Q: The target is UPF0102 protein DD711_05595, from Actinomycetota, possibly just one domain of it: MGVGSIPQEPVRAEGARDEFQRPEHRRTAATRRVGRGGLTARERAVVRMARARWAEDLVANLYQRDGHKIIARNWHCREGELDIVCELHDGVEKILVIVEVRARESNYFGSPLESVTLAKQKKLRRATKKFLVSEKSIFGSVRFDVASVLGVKIEVVRDAF

The starting design is a 63-residue minibinder: MNEQKFREKLIDLLGDDEDAEEELEKNKDSMSKEEYEEAKRMVKLMKNRRIQIIKDALEIYRQ

Here is the predicted structure of the unmutated complex.
């Protein structure tokens, strides 16, 4: 659960802090907790799917609470996938907001943007162009946000790229 | 790993209702009364979604 509205300025480190201080487990912590300590490859895949679905649901709920209208989730085309597509009317125009959702395994990542590569950013832009061709509504602008989730904690970088 | 231990792992990774409630209360003083009540409703909604996600994941695990 995020708390309150989507931050305009992400000043808080929302993730649970951390396991980074554990000596041996810090070096292999994610692997030991998730992969090597008790999960098969199949189990890891199911866990990743569950974590991703949870993260998307939590972020979608946060954006709806913050005045966004969800217009698509997991929208696919040949260029890629858009996790959450929503619109926001800022009093002047409709903004198309694309939210890339990152489900974290631990709290040692930096900002949410650090987890979205330049290659991924290009794929998101291409998929958004395809979405706009298929969409009849007119938008004055497009905004790309990145949200990361650890458990119930959300961190958002608005207008990240 | 047996199904019950896998279920416990899923719950642990997704967080629980107590964590969500604690996070909400930590931020209560930064909210209007109306914002707080809406956030409470959303915490309950997300509890139900977490339960459904776990059910779906267990169904896949059983396959």
């Amino acid at each position: 659960m995020g708390v309150g509205s989507i931050p305009q300025e992400p000043v808080r480190a929302e993730g649970a802090r951390d396991e980074f201080q554990r000596p041996e487990h810090r070096r292999t912590a994610a692997t030991r907790r998730v992969g090597r300590g008790g999960l098969t490859a199949r189990e890891r895949a199911v866990v990743r799917m569950a974590r991703a679905r949870w993260a998307e649901d939590l972020v979608a709920n946060l954006y709806q609470r913050d005045g966004h209208k969800i217009i698509a989730r997991n929208w696919h085309c040949r260029e890629g996938e858009l996790d959450i597509v929503c619109e926001l009317h800022d009093g002047v125009e409709k903004i198309l907001v694309i939210v890339e959702v990152r489900a974290r395994e631990s709290n040692y990542f930096g900002s949410p943007l650090e987890s979205v590569t330049l290659a991924k950013q290009k794929k998101l832009r291409r998929a958004t162009k395809k979405f706009l061709v298929s969409e009849k509504s007119i938008f004055g602008s497009v905004r790309f946000d990145v949200a990361s989730v650890l458990g119930v904690k959300i961190e958002v970088v608005r207008d990240a790229f | 790993m047996n199904e019950q231990k896998f279920r416990e792992k899923l719950i642990d990774l997704l967080g629980d209702d107590e964590d969500a409630e604690e996070e909400l209360e930590k931020n209560k003083d930064s909210m209007s009364k109306e914002e707080y009540e809406e956030a409470k409703r959303m915490v309950k909604l997300m509890k139900n979604r977490r339960i459904q996600i776990i059910k779906d994941a267990l169904e896949i695990y059983r396959q």

Where do they meet?

A: Mainly along a helical stretch of the target from R42 to R65, where hydrophobic V46, V47, M49, A50, W54 and L58 lie among charged and polar residues. The binder faces it with its first and third helices. All structures and binding outcomes here are computed predictions, with no assay behind them.

Q: The first candidate edits the binder with F to M at position 6, N to Q at 27 and I to Q at 53. F6 rests against target L39, E43, V46 and V47, I53 against target A50, R53 and W54, and N27 has no regular partner. Is this likely to strengthen binding?

A: No, it probably weakens it, and no reliable placement emerges. Giving up an aromatic ring and a branched hydrocarbon may erode both patches, though the edits cannot be separated.

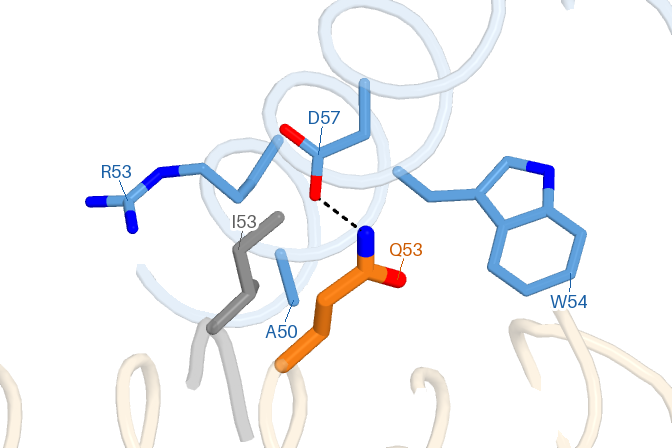
I to Q at position 53 near target A50, R53, W54 and D57, with the old side chain gray, the new one orange and target residues blue. Throughout, dashed lines are the polar contacts of just the one model drawn; the text follows the consensus of the predictions, so the two can differ.

Q: Consider L to M at position 13, E to V at 23, M to Y at 31 and R to M at 62. L13 meets target V47, M31 and R62 graze target R65 and R42 respectively, and E23 has no lasting contact. Gain or loss?

A: Seemingly a loss. The predicted arrangement is uncertain, so contacts cannot identify the cause. The starting design remains the incumbent, the best so far.

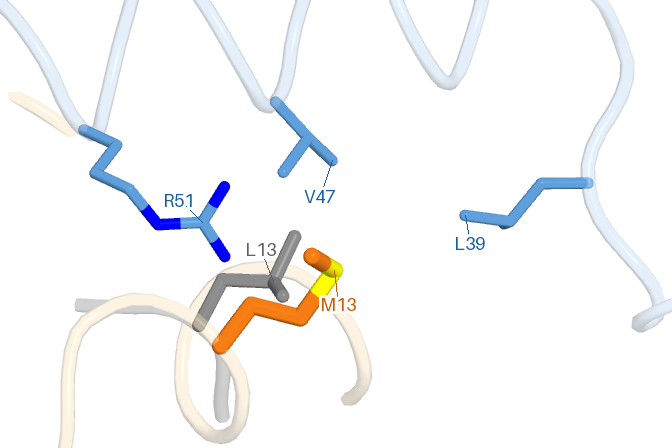
L to M at position 13, with target L39, V47 and R51.

Q: Is the interaction likely to be reinforced by L to A at position 13 alone, trimming that side chain beside target V47?

A: Yes, likely reinforced, and greatly. A13 only brushes target V47 and R51, but binder L14 now reaches target A50, while binder Y61 loses its hydrogen bond to target E43. A smaller side chain may let the first helix settle better. This becomes the incumbent.

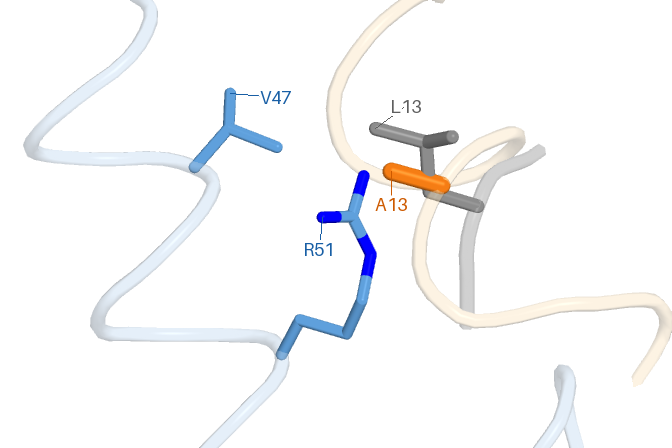
L to A at position 13, with target V47 and R51.

Q: Next come M to R at position 1, L to R at 14 and Q to M at 63. M1 touches target L39 and E43, and Q63 skims target R42. L14 lies against target A50 and W54, with a backbone hydrogen bond to the latter. Are these edits predicted to strengthen binding?

A: No, they are predicted to weaken it greatly, with no dependable binding geometry. Charge in the hydrophobic spot at 14 is a plausible cause, but is not isolated.

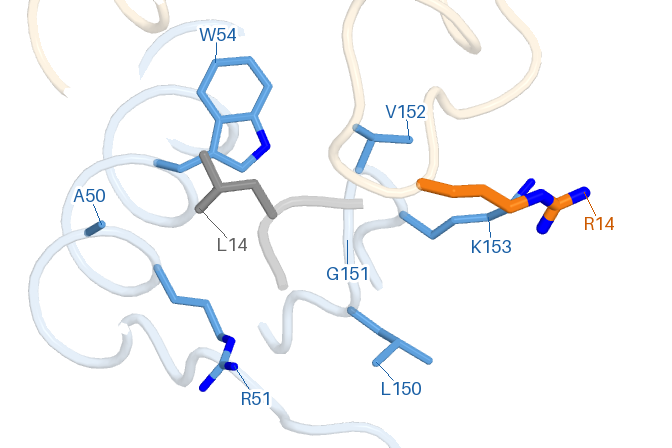
L to R at position 14 near target A50, R51 and W54, overlaid on the earlier design's pose.

Q: Take F to L at position 6, M to I at 46, R to N at 49 and I to A at 53. On the target, F6 covers E43, V46 and V47; M46 spans W54, D57, L58 and N61; R49 forms a salt bridge with D57; and I53 meets A50, R53 and W54. Gain or loss, in your view?

A: Seemingly a large loss, and the binder finds no convincing position. Shortening so many interface side chains together probably removes too much contact.

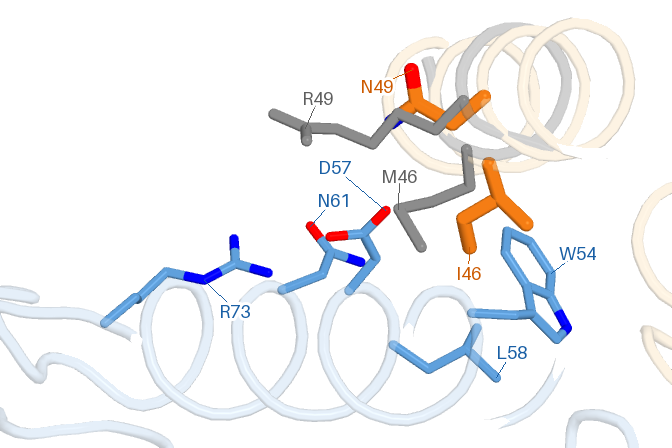
M to I at position 46 and R to N at 49 near target W54, D57, L58 and N61, overlaid on the earlier design's pose.

Q: M42 lightly touches target N61 and R65. Is the interaction likely to be reinforced by M to N at position 42?

A: No, likely badly undermined. The binder docks differently, with N42 against target L58 and V152 and hydrogen-bonded to the latter's backbone. That new bond apparently does not make up for leaving the earlier arrangement.

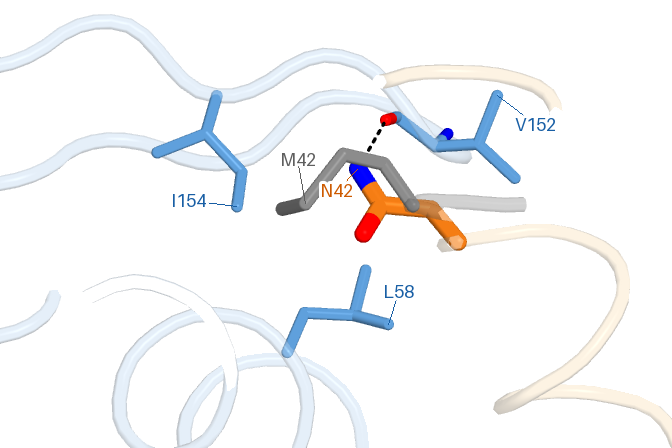
M to N at position 42 near target L58, V152 and I154, with the old binder overlaid on the new pose.

Q: Is I to L at position 53, beside target A50, R53 and W54, likely to strengthen binding?

A: No, it probably weakens it sharply. L53 keeps target R53 and W54 but loses A50. Leucine is similarly hydrophobic but branches farther from the backbone, so shape seems to matter here.

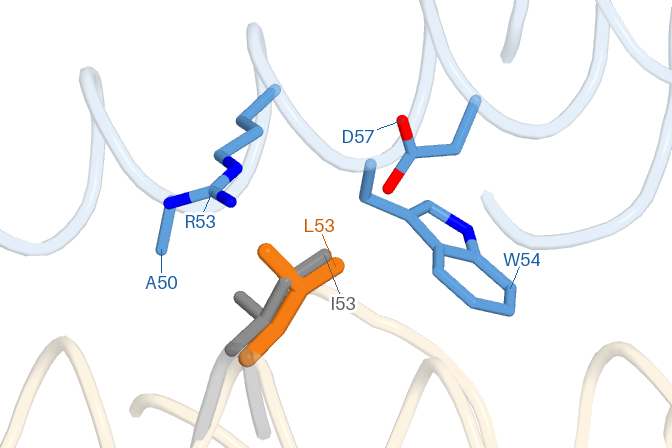
I to L at position 53, with target A50, R53, W54 and D57.

Q: Is L to Q at position 14, against target A50 and W54, a gain or a loss?

A: Seemingly a heavy loss, leaving the predicted placement unreliable. A polar amide probably suits that methyl group and indole ring poorly, which also fits the arginine result at 14.

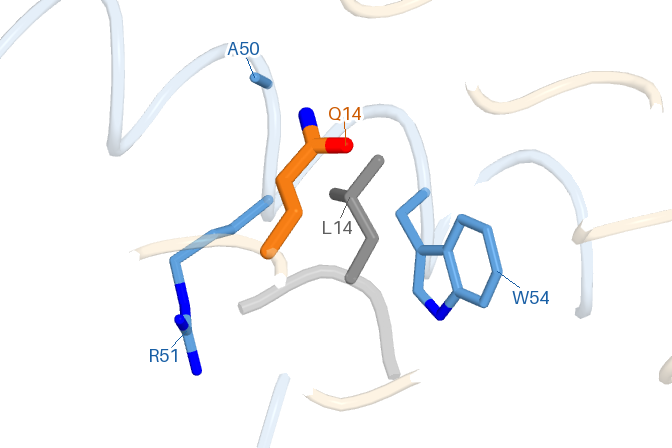
L to Q at position 14, with target A50, R51 and W54.

Q: The terminal Q63 only grazes target R42. Is the interaction likely to be reinforced by Q to V at position 63?

A: No, likely undermined, and severely. V63 still grazes target R42, but the binder moves and its R49 loses the salt bridge to target D57. The local contacts do not explain so large an effect.

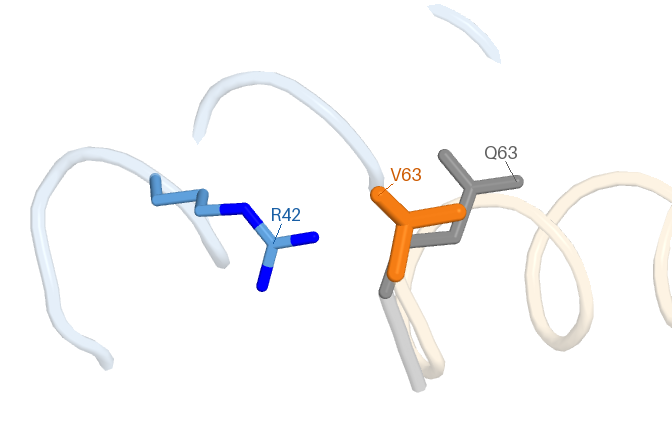
Q to V at position 63, with target R42.

Q: Now L to Q at position 10, I to L at 53 and I to V at 60. L10 meets target V47, and I53 target A50, R53 and W54. I60 rests on target M49 and has a backbone hydrogen bond to target R42. Is this candidate expected to strengthen binding?

A: No, it is expected to weaken it severely, with no settled arrangement. Leucine at 53 is already unfavorable alone, so this says little about the other edits.

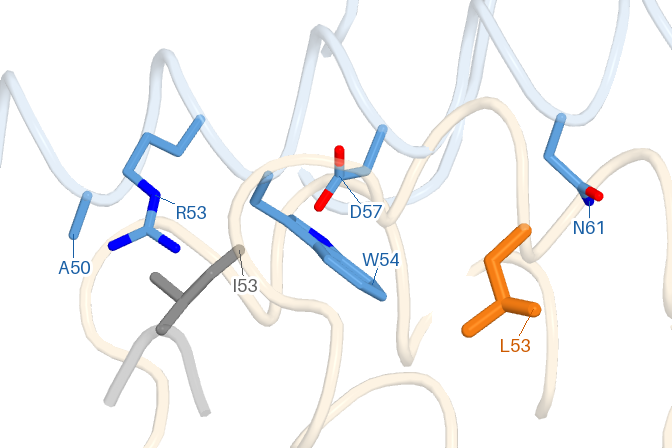
I to L at position 53 near target A50, R53 and W54, overlaid on the earlier design's pose.

Q: How about M to V at position 1, G to H at 15 and I to E at 53? M1 touches target L39 and E43, G15 brushes target G151, and I53 has the same partners as before. Gain or loss?

A: Seemingly a major loss, without a trustworthy docking. Glutamate might pair with target R53, but it would also bring charge near target A50 and D57. No single edit can be blamed.

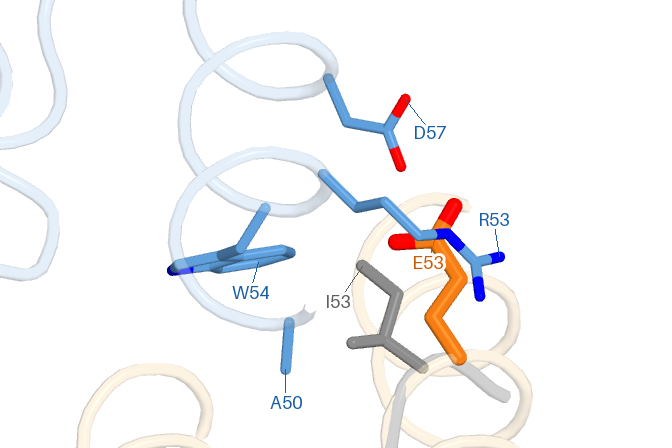
I to E at position 53 near target A50, R53, W54 and D57, overlaid on the earlier design's pose.

Q: Another candidate has E to D at position 38, L to K at 45, I to T at 53 and Y to W at 61. E38 and L45 lack steady partners, and I53 meets target A50, R53 and W54. Y61 lies against target E43, with a backbone hydrogen bond to target R42. Is the interaction likely to be reinforced?

A: Yes, likely reinforced, so all these edits enter the incumbent. The binder moves somewhat, and its F6 regains target L39. W61 keeps the old contacts and adds a hydrogen bond to target E43. T53 touches target A50, K45 skims target Q64, and D38 has no partner. Threonine's isoleucine-like branching and tryptophan's ring NH may both help, but the credit belongs to the group.

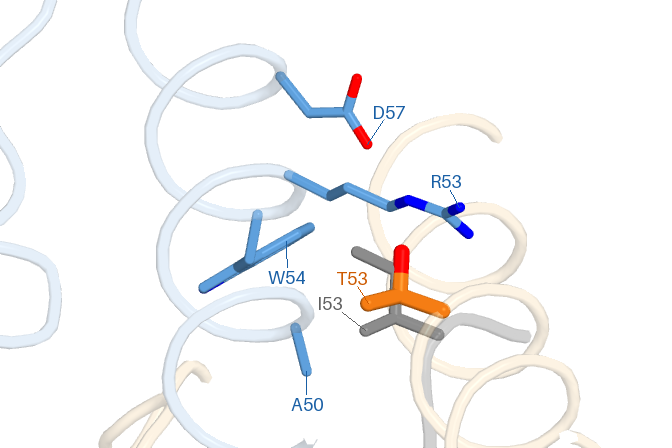
I to T at position 53, with target A50, R53, W54 and D57.

Q: K5 makes no consistent target contact. Is K to R at position 5 likely to strengthen binding?

A: No, probably neutral. R5 keeps the charge and likewise finds no partner, so the incumbent stays.

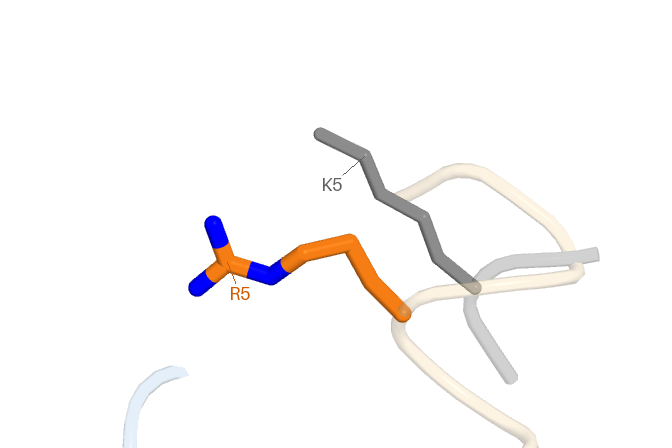
K to R at position 5, with no target residue close enough to draw.

Q: And A to S at position 20, in the second helix and also without a regular target contact: gain or loss?

A: Seemingly neither; a wash. The added hydroxyl engages nothing steadily on the target, and the edit is not kept.

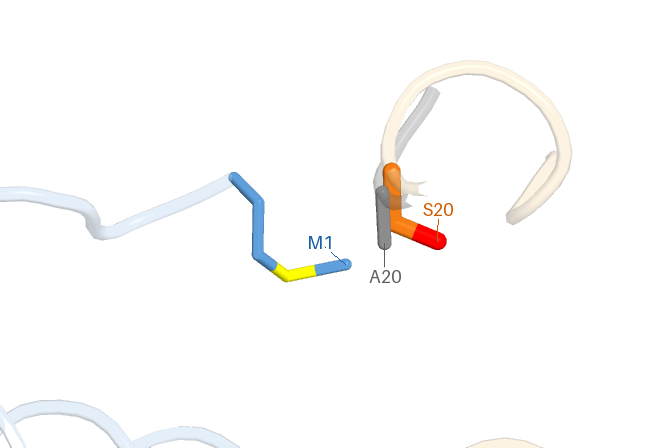
A to S at position 20, with target M1.

Q: Suppose M to D at position 1, M to T at 42 and Q to E at 63. M1 contacts target L39 and E43, while M42 brushes target N61 and Q63 target R42. Is the interaction likely to be reinforced?

A: No, likely undermined. T42 meets target V3 and hydrogen-bonds to target R65, and E63 still brushes target R42. However, D1 loses its hold, and binder D56 loses its salt bridge to target R53. Those losses may outweigh the new bond.

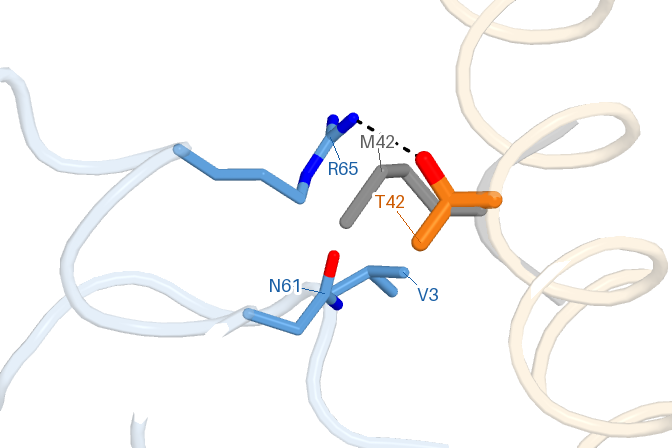
M to T at position 42 near target V3, N61 and R65, with the old binder overlaid on the new pose.

Q: Is binding likely to be strengthened by L to M at position 10, D to H at 56 and Q to Y at 63? L10 rests on target V47, D56 pairs with target R53, and Q63 skims target R42.

A: No, it is probably greatly weakened, and the placement becomes uncertain. Histidine cannot replace aspartate's negative charge, which may matter, though the other edits could contribute.

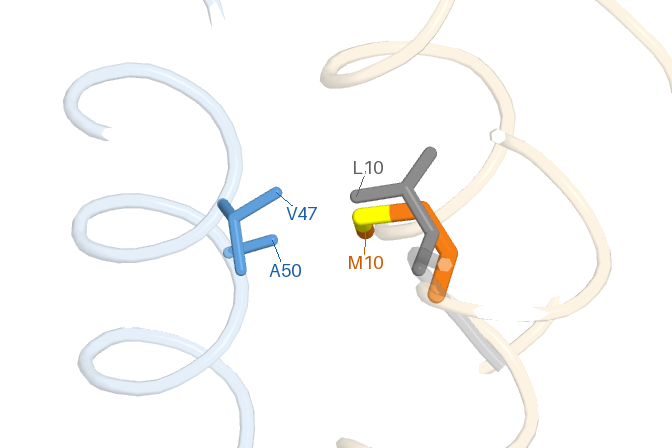
L to M at position 10 near target V47 and A50, overlaid on the earlier design's pose.

Q: Take L to W at position 10, G to N at 15, M to S at 42 and Q to Y at 63. L10 meets target V47. The others touch the target lightly: G15 at G151 and V152, M42 at N61, and Q63 at R42. Gain or loss?

A: Seemingly a large loss, with no credible binding arrangement. Tryptophan may crowd target V47, and the loop may need glycine's flexibility, but neither idea is tested alone.

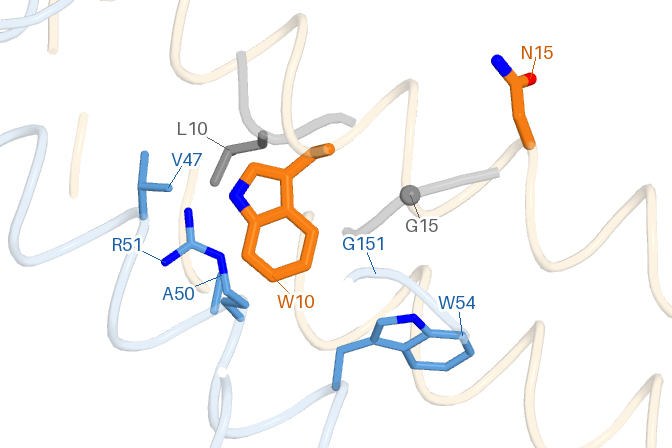
L to W at position 10 and G to N at 15 near target V47, A50, R51, W54 and G151, overlaid on the earlier design's pose.

Q: Consider D to E at position 12, M to N at 42 and R to K at 49. D12 has no steady partner, and M42 grazes target N61. R49 forms a salt bridge with target D57 but sits near the like-charged target R73. Is the interaction likely to be reinforced?

A: Yes, likely reinforced, giving a new incumbent. E12 stays free and N42 rests against target R65. K49 still touches target D57 and remains near R73, but without the salt bridge. Meanwhile binder D38 gains a salt bridge to target R65, and binder K45 a hydrogen bond to target N61. This polar network may explain the gain. Asparagine at 42 is unfavorable alone in the earlier incumbent, so its effect seems to depend on the surrounding edits.

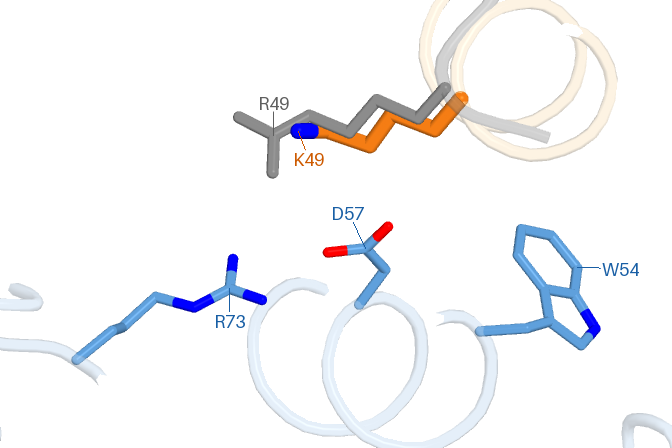
R to K at position 49, with target W54, D57 and R73.

Q: With N42 against target R65, is N to Y at position 42 likely to strengthen binding?

A: No, it probably weakens it. Y42 touches target N61 and R65, but the binder's D38 salt bridge and K45 hydrogen bond both vanish. The ring may crowd those partners apart.

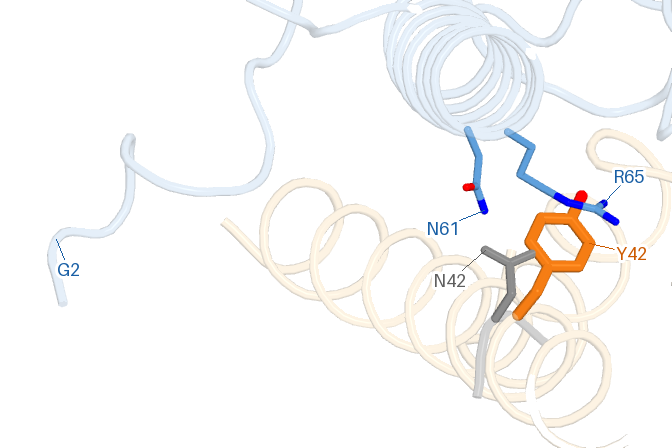
N to Y at position 42, with target G2, N61 and R65.

Q: Which design comes out best?

A: The incumbent carrying E12, A13, D38, N42, K45, K49, T53 and W61, predicted to bind far better than the start and with a confidently modelled interface: MNEQKFREKLIEALGDDEDAEEELEKNKDSMSKEEYEDAKRNVKKMKNKRIQTIKDALEIWRQ

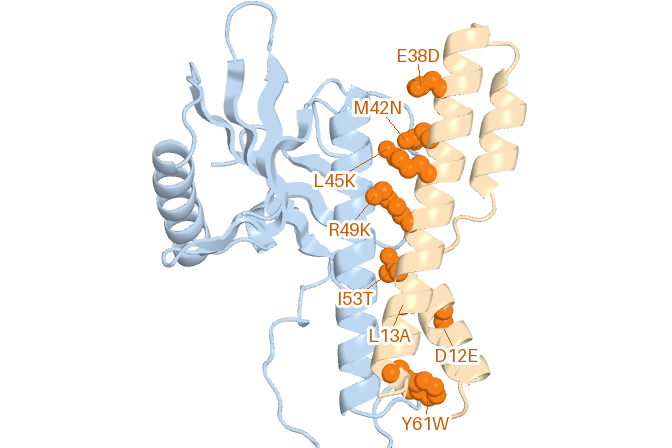
The whole final complex, with the target pale blue, the binder pale orange and side chains that differ from the start as orange spheres.

Q: What does this target want from a binder?

A: The predictions favor a hydrophobic first-helix face: F6 against target L39, V46 and V47, L10 against target V47, and L14 against target A50 and W54, with a small alanine at 13. On the third helix, they favor M46 and R50 against target W54, and a residue branched near the backbone, threonine or isoleucine, at 53 beside target A50. Binder I60 and W61 hold the end near target R42, E43 and M49.

Polar partners complete the modelled interface: binder D56 for target R53, D38 for target R65 and K45 for target N61, with a compact N42 in this setting. Several of these preferences rest only on grouped edits. The clearest things to avoid, according to the predictions, are a polar residue at 14, leucine at 53, valine at 63, and a bulky ring at 42 once that polar network is in place.